The starting design is a nanobody aimed at a YtxH domain-containing protein, and it sits with all three CDR loops against a helical face of that target.

Target sequence: MASIRDLKKNVNDVLGNIIDAVYIVEATSGNKVSKEGEKIIDDAIGTFDELITKINQKKVENRKAHLKEVRDDLEKKATALVEKVNALGE

Starting nanobody: EVQLVESGGGLVKPGGSLRLSCAASGRTSSIRNMAWFRQAPGKEREFVSAIDKYGNPKYADSVKGRFTISRDNAKNSLYLQMNSLRAEDTAVYYCAAWLDVGEVELPEGFDYWGQGTLVTVSS

In silico complex, binder last:
């Protein structure tokens, strides 16, 4: 079972990698960040803040289940953002 | 861990200019955001400006158009060019660094802080 610190680091790494990918894709295209790219970045930042708030929530009844919900939410939202990043390269 | 050291503060007349510097050392490759905050006597520490690892700046409304933040990733340095200084800009200015992607305008989110450099704007 991953610690809370490990989960926070994973949330940061996943969403940070998505942000970095936007810049990589848009730099390869010779463009500054598009409006679509900016939206992806803003959504990644918002997702980070949301998930960290959930992780820091006080007095949850079942901590293990709560943290599993956070991991599942991260996977779902990150997958959607990656698809949007892939669409930028098309 | 990251260490931050500010320099460049001093006494300046209204309308004048100063350039603040912040040197970062340690695990600097992990820094996603760097920022300047300031604290005037008797007031809470307030956001001034931030810049991400790609050079995208943010500014508090009170300093837009007068202050310019910049970052040199090769030198691990953060700068704040302060022009058209006013008495209300008098404060201790703090450099801060954050390893995470989150909101950068709240001081509670920053992991690392310098000791501050005093800027006094006075006739």
């Amino acid at each position: 079972m991953a610690s809370i610190r490990d989960l926070k680091k994973n949330v940061n790494d996943v969403l940070g990698n998505i942000i970095d990918a936007v810049y990589i894709v848009e730099a390869t295209s010779g463009n500054k960040v598009s409006k679509e790219g900016e939206k992806i970045i803003d959504d990644a930042i918002g997702t980070f803040d949301e998930l960290i708030t959930k992780i820091n929530q006080k007095k949850v009844e079942n901590r293990k289940a709560h943290l599993k919900e956070v991991r599942d939410d991260l996977e779902k939202k990150a997958t959607a953002l990656v698809e949007k990043v892939n669409a930028l390269g098309e | 861990e990251v260490q931050l050291v500010e320099s460049g503060g001093g006494l300046v007349k209204p309308g004048g200019s100063l350039r603040l510097s912040c040197a970062a050392s340690g695990r600097t490759s992990s820094i996603r955001n760097m920022a300047w905050f300031r604290q005037a006597p008797g007031k809470e520490r307030e956001f001034v400006s931030a810049i991400d690892k790609y050079g995208n700046p943010k500014y508090a409304d009170s300093v837009k158009g007068r202050f310019t933040i910049s970052r040199d990733n090769a030198k691990n340095s953060l700068y704040l060019q302060m022009n058209s200084l006013r008495a209300e800009d008098t404060a201790v200015y703090y450099c801060a660094a954050w390893l995470d992607v989150g909101e950068v305008e709240l001081p509670e989110g920053f992991d690392y802080w310098g000791q501050g450099t005093l800027v006094t704007v006075s006739s």

Residues are numbered sequentially along each chain, not by an antibody scheme. The nanobody's R32 (CDR1) and K53 (CDR2) form salt bridges with target D20. In CDR2, Y54 also hydrogen-bonds to that aspartate and rests against target Y23, which shares a hydrogen bond with the nanobody's N56.

In CDR3, L99 and V101 make backbone hydrogen bonds to target N12, and E103 makes one to target D49. D100 lies against target N12 and F48, and V101 meets the hydrophobic side chains of target I19 and F48.

Every structure and binding effect here comes from computational prediction, not measurement. All mutations are in the nanobody, and each variant is compared with the baseline, the best design up to that point.

## Variant 1: E103H

E103H, in CDR3, is predicted to bind about as well as the starting design, which remains the baseline. Glutamate puts a negative charge close to target D49. Histidine removes that charge and keeps the backbone hydrogen bond, but loses the packing against the aspartate, so the effects may cancel.

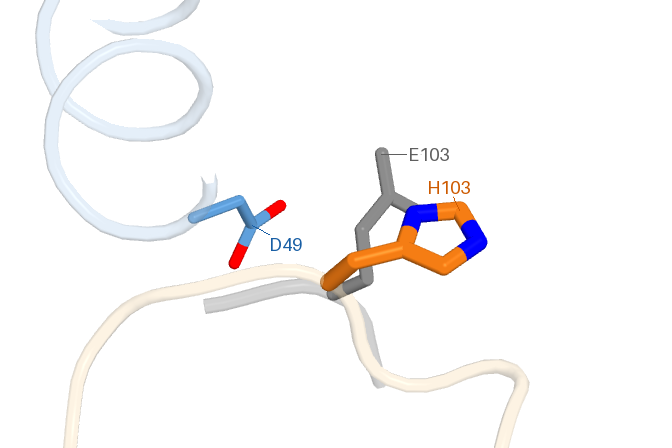
E103H beside target D49, with the old side chain in gray, the new one in orange and the target residue in blue. Here and below, any dashes link polar atoms that lie close in one sampled model; a bond that most other predictions lack is treated as absent in the text.

## Variant 2: N56R and L99E

Pairing N56R in CDR2 with L99E in CDR3 gives better predicted binding, and both enter the baseline. Position 56 trades its hydrogen bond to target Y23 for salt bridges with target E38 and D42, while the nanobody's D52 picks up a bond to that tyrosine. E99 only grazes target N12, where leucine had a backbone hydrogen bond. A long, positive side chain reaching an acidic patch is the likelier source of the gain, though the mutations are not separated.

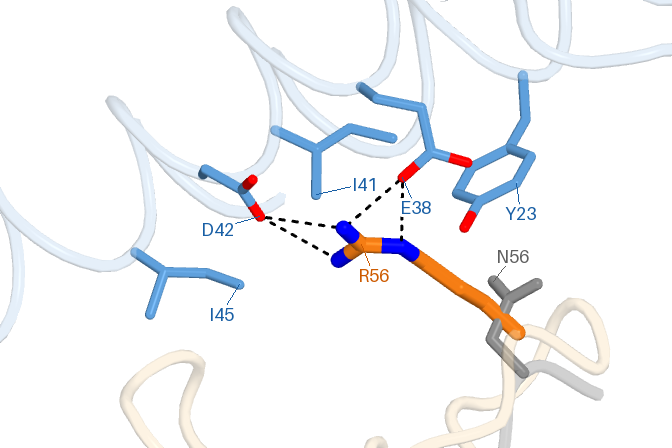
N56R with target Y23, E38, I41, D42 and I45.

## Variant 3: R56H

R56H is predicted to bind worse, so arginine stays. Histidine leans on target Y23 and gives up both salt bridges, probably because it is shorter and mostly uncharged. A new contact between the nanobody's V101 and target I45 does not make up the difference.

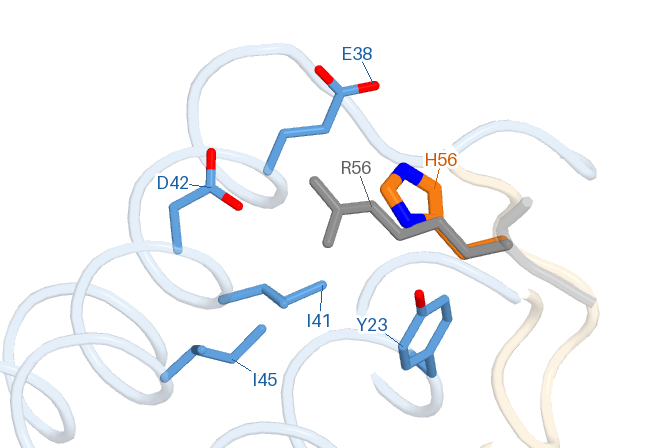
R56H with target Y23, E38, I41, D42 and I45.

## Variant 4: Y54R

With Y54R in CDR2, predicted binding is worse and the baseline holds. Tyrosine hydrogen-bonds to target D20 and lies against both that residue and target Y23. Arginine might seem a natural partner for an aspartate, but the variant has no reliably modelled pose. Losing the aromatic ring's fit is a plausible cause.

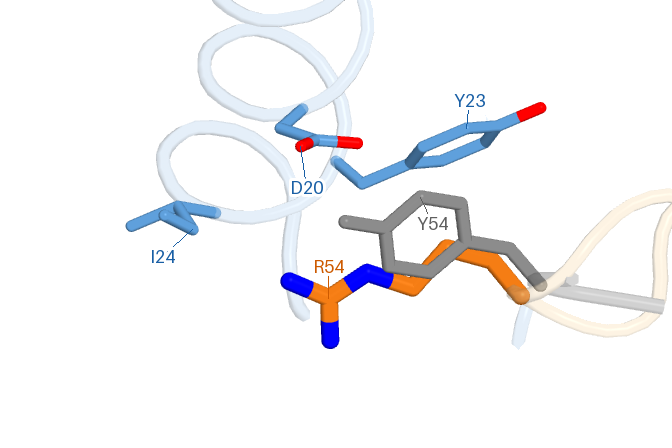
Y54R near target D20, Y23 and I24.

## Variant 5: G102L

The CDR3 mutation G102L is predicted to bind much worse and is dropped. Glycine just brushes target I45, F48 and D49, and with leucine the nanobody cannot be placed with confidence. Light contact need not mean spare room: the loop may pass too close to the helix for a side chain, or need a backbone shape that favors glycine.

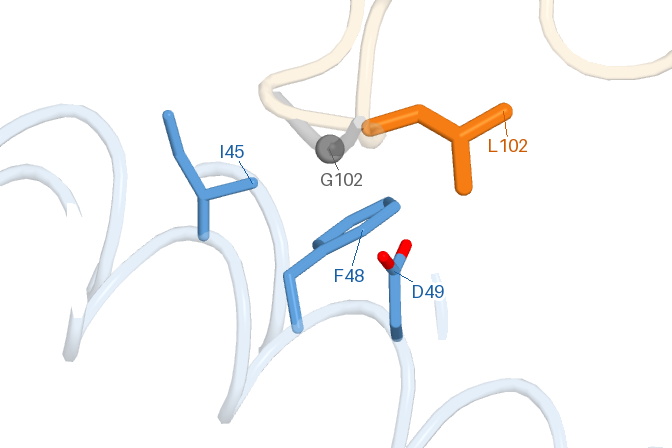
G102L facing target I45, F48 and D49.

## Variant 6: D52N and V101S

Together, D52N and V101S make predicted binding much worse, and neither is kept. In the baseline, D52 hydrogen-bonds to target Y23, and V101 nestles among target L15, I19 and F48. Small, polar serine seems a poor match for that hydrophobic patch, but the pose is uncertain and D52N may contribute too.

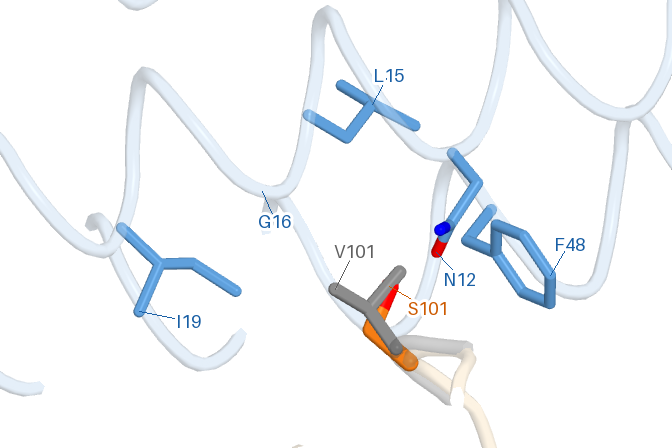
V101S with target N12, L15, G16, I19 and F48, the variant overlaid on the baseline pose.

## Variant 7: R56W, W98L and E103Y

The combination of R56W, W98L and E103Y is predicted to bind much worse, leaving the baseline unchanged. Tryptophan cannot replace the salt bridges from R56 to target E38 and D42. In CDR3, W98 has only a glancing contact with target F48, while tyrosine adds bulk where E103 meets target I45 and D49. With no trustworthy pose, the loss cannot be divided among the three.

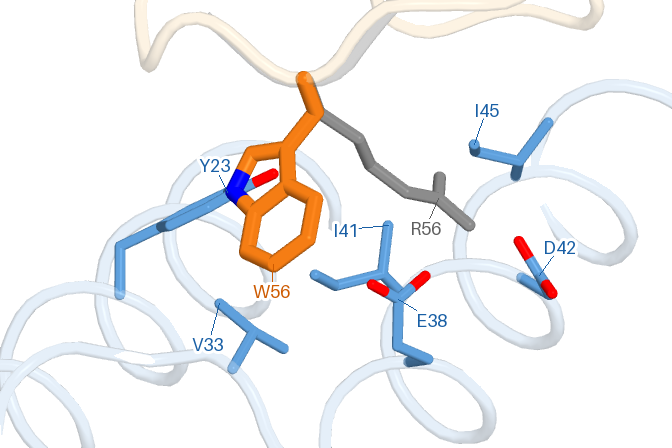
R56W with target Y23, V33, E38, I41, D42 and I45, the variant overlaid on the baseline pose.

## Variant 8: E103G

E103G is predicted to bind better and joins the baseline. Glycine keeps the backbone hydrogen bond to target D49 and sheds the nearby negative charge, along with the packing against target I45 and D49. Elsewhere in the nanobody, R56 gains contact with target I41, and D52 loses its bond to target Y23.

Histidine also removes the charge, yet brings no predicted gain in the starting design. Relief from repulsion is therefore probably only part of the explanation, and glycine's small size or flexibility may matter as well.

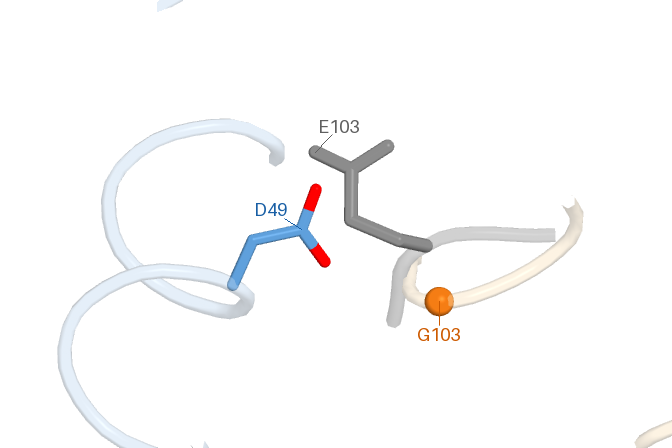
E103G beside target D49, with the previous nanobody overlaid on the new pose.

## Variant 9: R56T

Predicted binding is much worse with R56T, and the mutation is discarded. The baseline arginine bridges to target E38 and D42 and lies against target I41, whereas the threonine variant has no dependable pose. As with histidine, the result suggests that this position needs reach and positive charge.

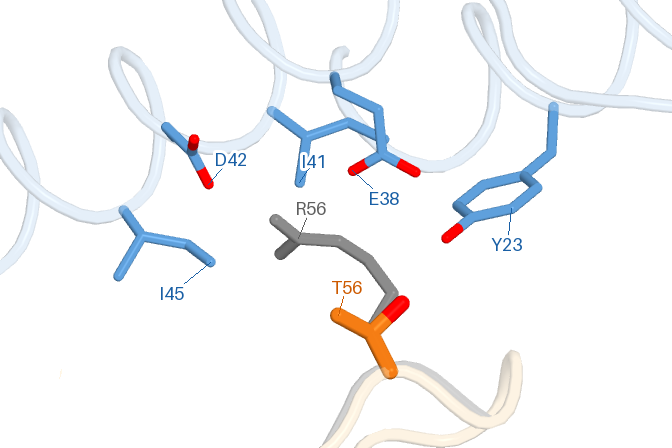
R56T with target Y23, E38, I41, D42 and I45, the variant overlaid on the baseline pose.

## Variant 10: R32S and G102R

A variant carrying R32S and G102R is predicted to bind much worse, so the baseline stands. R32 normally rests on target G16, hydrogen-bonds to its backbone and pairs with target D20, a set of roles serine is unlikely to fill. G102R adds a large side chain where leucine also fares badly. Either could be responsible, and the modelled complex is too uncertain to say which.

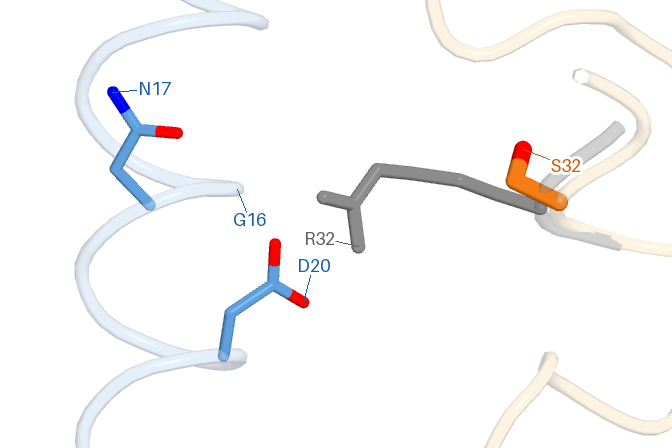
R32S with target G16, N17 and D20, the variant overlaid on the baseline pose.

## Variant 11: W98S, D100G and V101I

With W98S, D100G and V101I in CDR3, the nanobody is predicted to bind much better, and all three are carried forward. I101 keeps the backbone bond to target N12 and the packing on target I19 and F48. It also reaches target L15, which valine does not in the current baseline.

G100 has only slight contact with target N12 and F48, where aspartate packed, and neither residue at 98 holds a steady contact. The nanobody's Y54 also gains target I19. Isoleucine's extra carbon may fill the hydrophobic patch more fully, but no variant isolates it, and the other mutations could help by reshaping the loop.

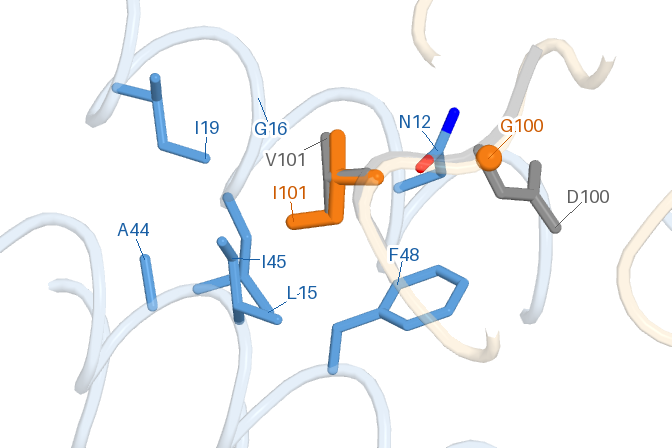
V101I and D100G with target N12, L15, G16, I19, A44, I45 and F48.

## Variant 12: Y54S, G100Y and I101Y

Y54S, G100Y and I101Y together give much worse predicted binding and are set aside. Serine removes the ring that lies across target I19, D20 and Y23. The two new tyrosines may crowd the surface around target N12 and F48, where glycine and isoleucine fit. Both explanations are tentative because no convincing pose emerges.

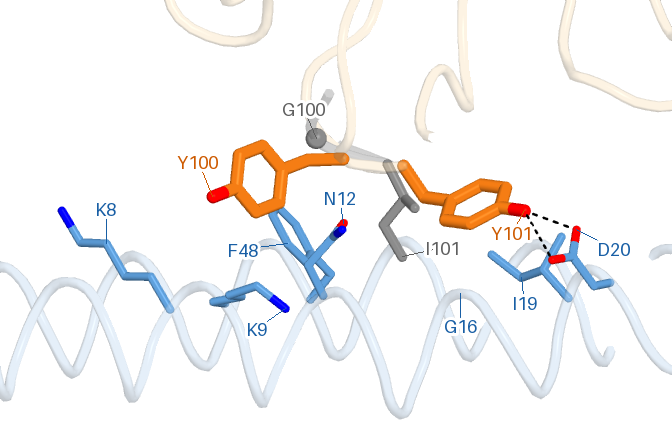
I101Y and G100Y with target K8, K9, N12, G16, I19, D20 and F48.

## Variant 13: K53S and Y54L

The CDR2 pair K53S and Y54L is predicted to bind much worse, and the baseline is retained. Target D20 loses both the lysine's salt bridge and the tyrosine's hydrogen bond. S53 merely skims target Y23, while L54 packs there but no longer reaches target I19. The nanobody's R56 also loses target I41 as I101 gains target I45. Stripping two partners from the aspartate probably explains much of the drop.

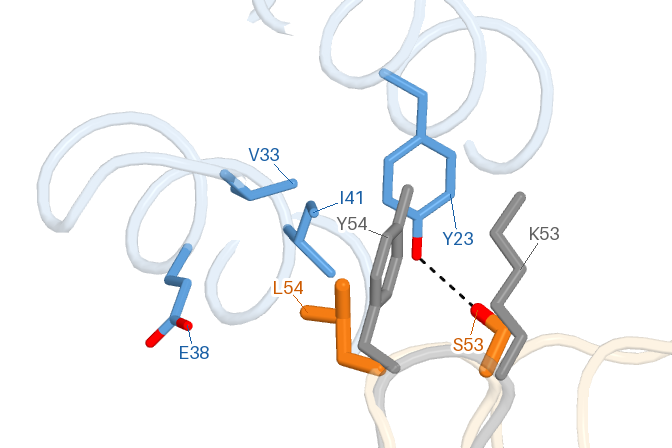
Y54L and K53S with target Y23, V33, E38 and I41, the baseline nanobody overlaid on the new pose.

## Variant 14: G100E

G100E leaves predicted binding essentially unchanged, so glycine stays. Glutamate restores packing against target N12 and F48, but the added contact brings no evident benefit. Tolerance of an acid here also hints that removing the charge of D100 is not the main reason for the gain in variant 11.

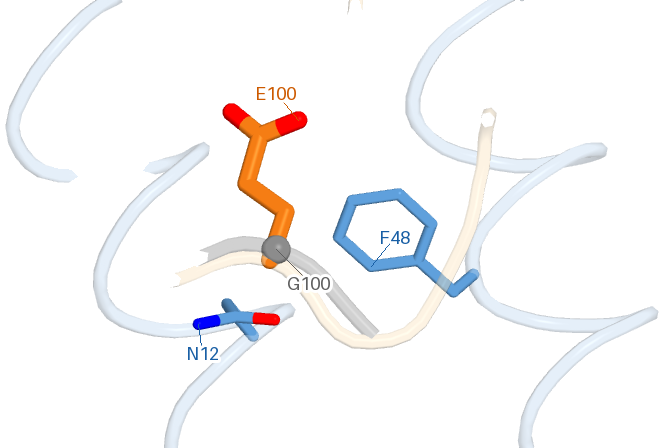
G100E against target N12 and F48.

## Variant 15: K53F and Y54R

Combining K53F with Y54R makes predicted binding much worse, and neither is adopted. The new contacts look attractive: F53 sits against target I19, Y23, I41 and I45, while R54 bridges to target E38 and D42 and touches target I41. The nanobody's I101 also gains target I45.

However, both mutated positions abandon target D20, and the nanobody's R56 loses its packing on target I41. The two arginines may be competing for one acidic patch while the other goes short of partners.

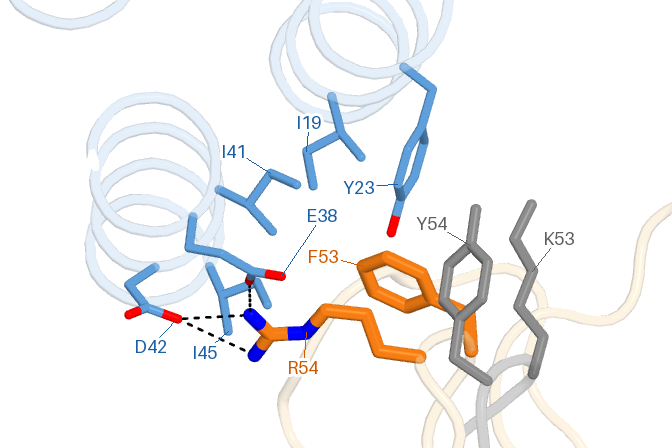
Y54R and K53F with target I19, Y23, E38, I41, D42 and I45, the baseline nanobody overlaid on the new pose.

## Variant 16: I31L, Y54R and I101L

With I31L, Y54R and I101L, the design is predicted to bind much worse, and the baseline stays. Position 31 in CDR1 has no stable target contact before or after. R54 keeps only target Y23, losing target I19 and D20. L101 retains isoleucine's contacts and adds packing on target N12 and G16, yet the nanobody's G103 loses its bond to target D49, and R56 slips off target I41. Y54R is unfavorable alone and likely contributes, but leucine's different shape may also displace CDR3.

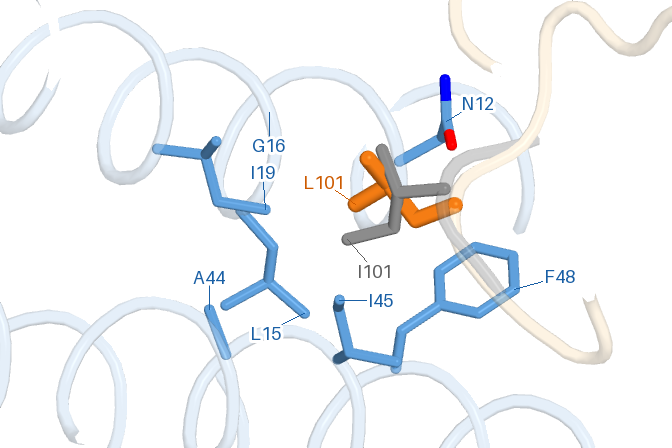
I101L with target N12, L15, G16, I19, A44, I45 and F48.

## What the predictions favor

The best design is variant 11, which is predicted to bind much better than the start. It carries N56R, W98S, L99E, D100G, V101I and E103G.

Final nanobody: EVQLVESGGGLVKPGGSLRLSCAASGRTSSIRNMAWFRQAPGKEREFVSAIDKYGRPKYADSVKGRFTISRDNAKNSLYLQMNSLRAEDTAVYYCAASEGIGGVELPEGFDYWGQGTLVTVSS

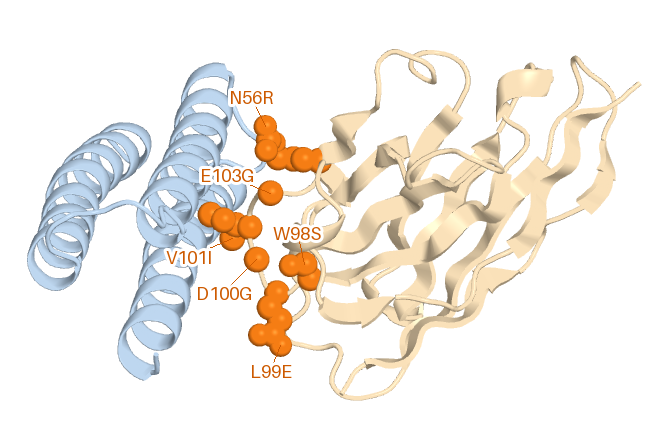
The whole final complex, with the target in pale blue, the nanobody in pale orange and side chains that differ from the start as orange spheres.

The predictions favor positive partners for two acidic sites. Target D20 takes salt bridges from the nanobody's R32 and K53 and a hydrogen bond from Y54, whose ring also covers target I19 and Y23. The patch at target E38 and D42 suits a long, positive arginine at position 56, which in the final model pairs with target D42 and rests on target I41.

In CDR3, they favor a branched hydrophobic residue at 101, isoleucine in the best design, against target L15, I19 and F48, followed by glycines at 102 and 103. Backbone hydrogen bonds anchor the final loop, from E99 and I101 to target N12 and from G103 to target D49. Position 100 accepts either glycine or glutamate.

The changes to avoid, on these predictions, are adding bulk at 102, replacing the nanobody's Y54 or R56, and trading away the partners of target D20, even for new contacts elsewhere. Serine and tyrosine at 101 also look unfavorable, though each appears only alongside other mutations.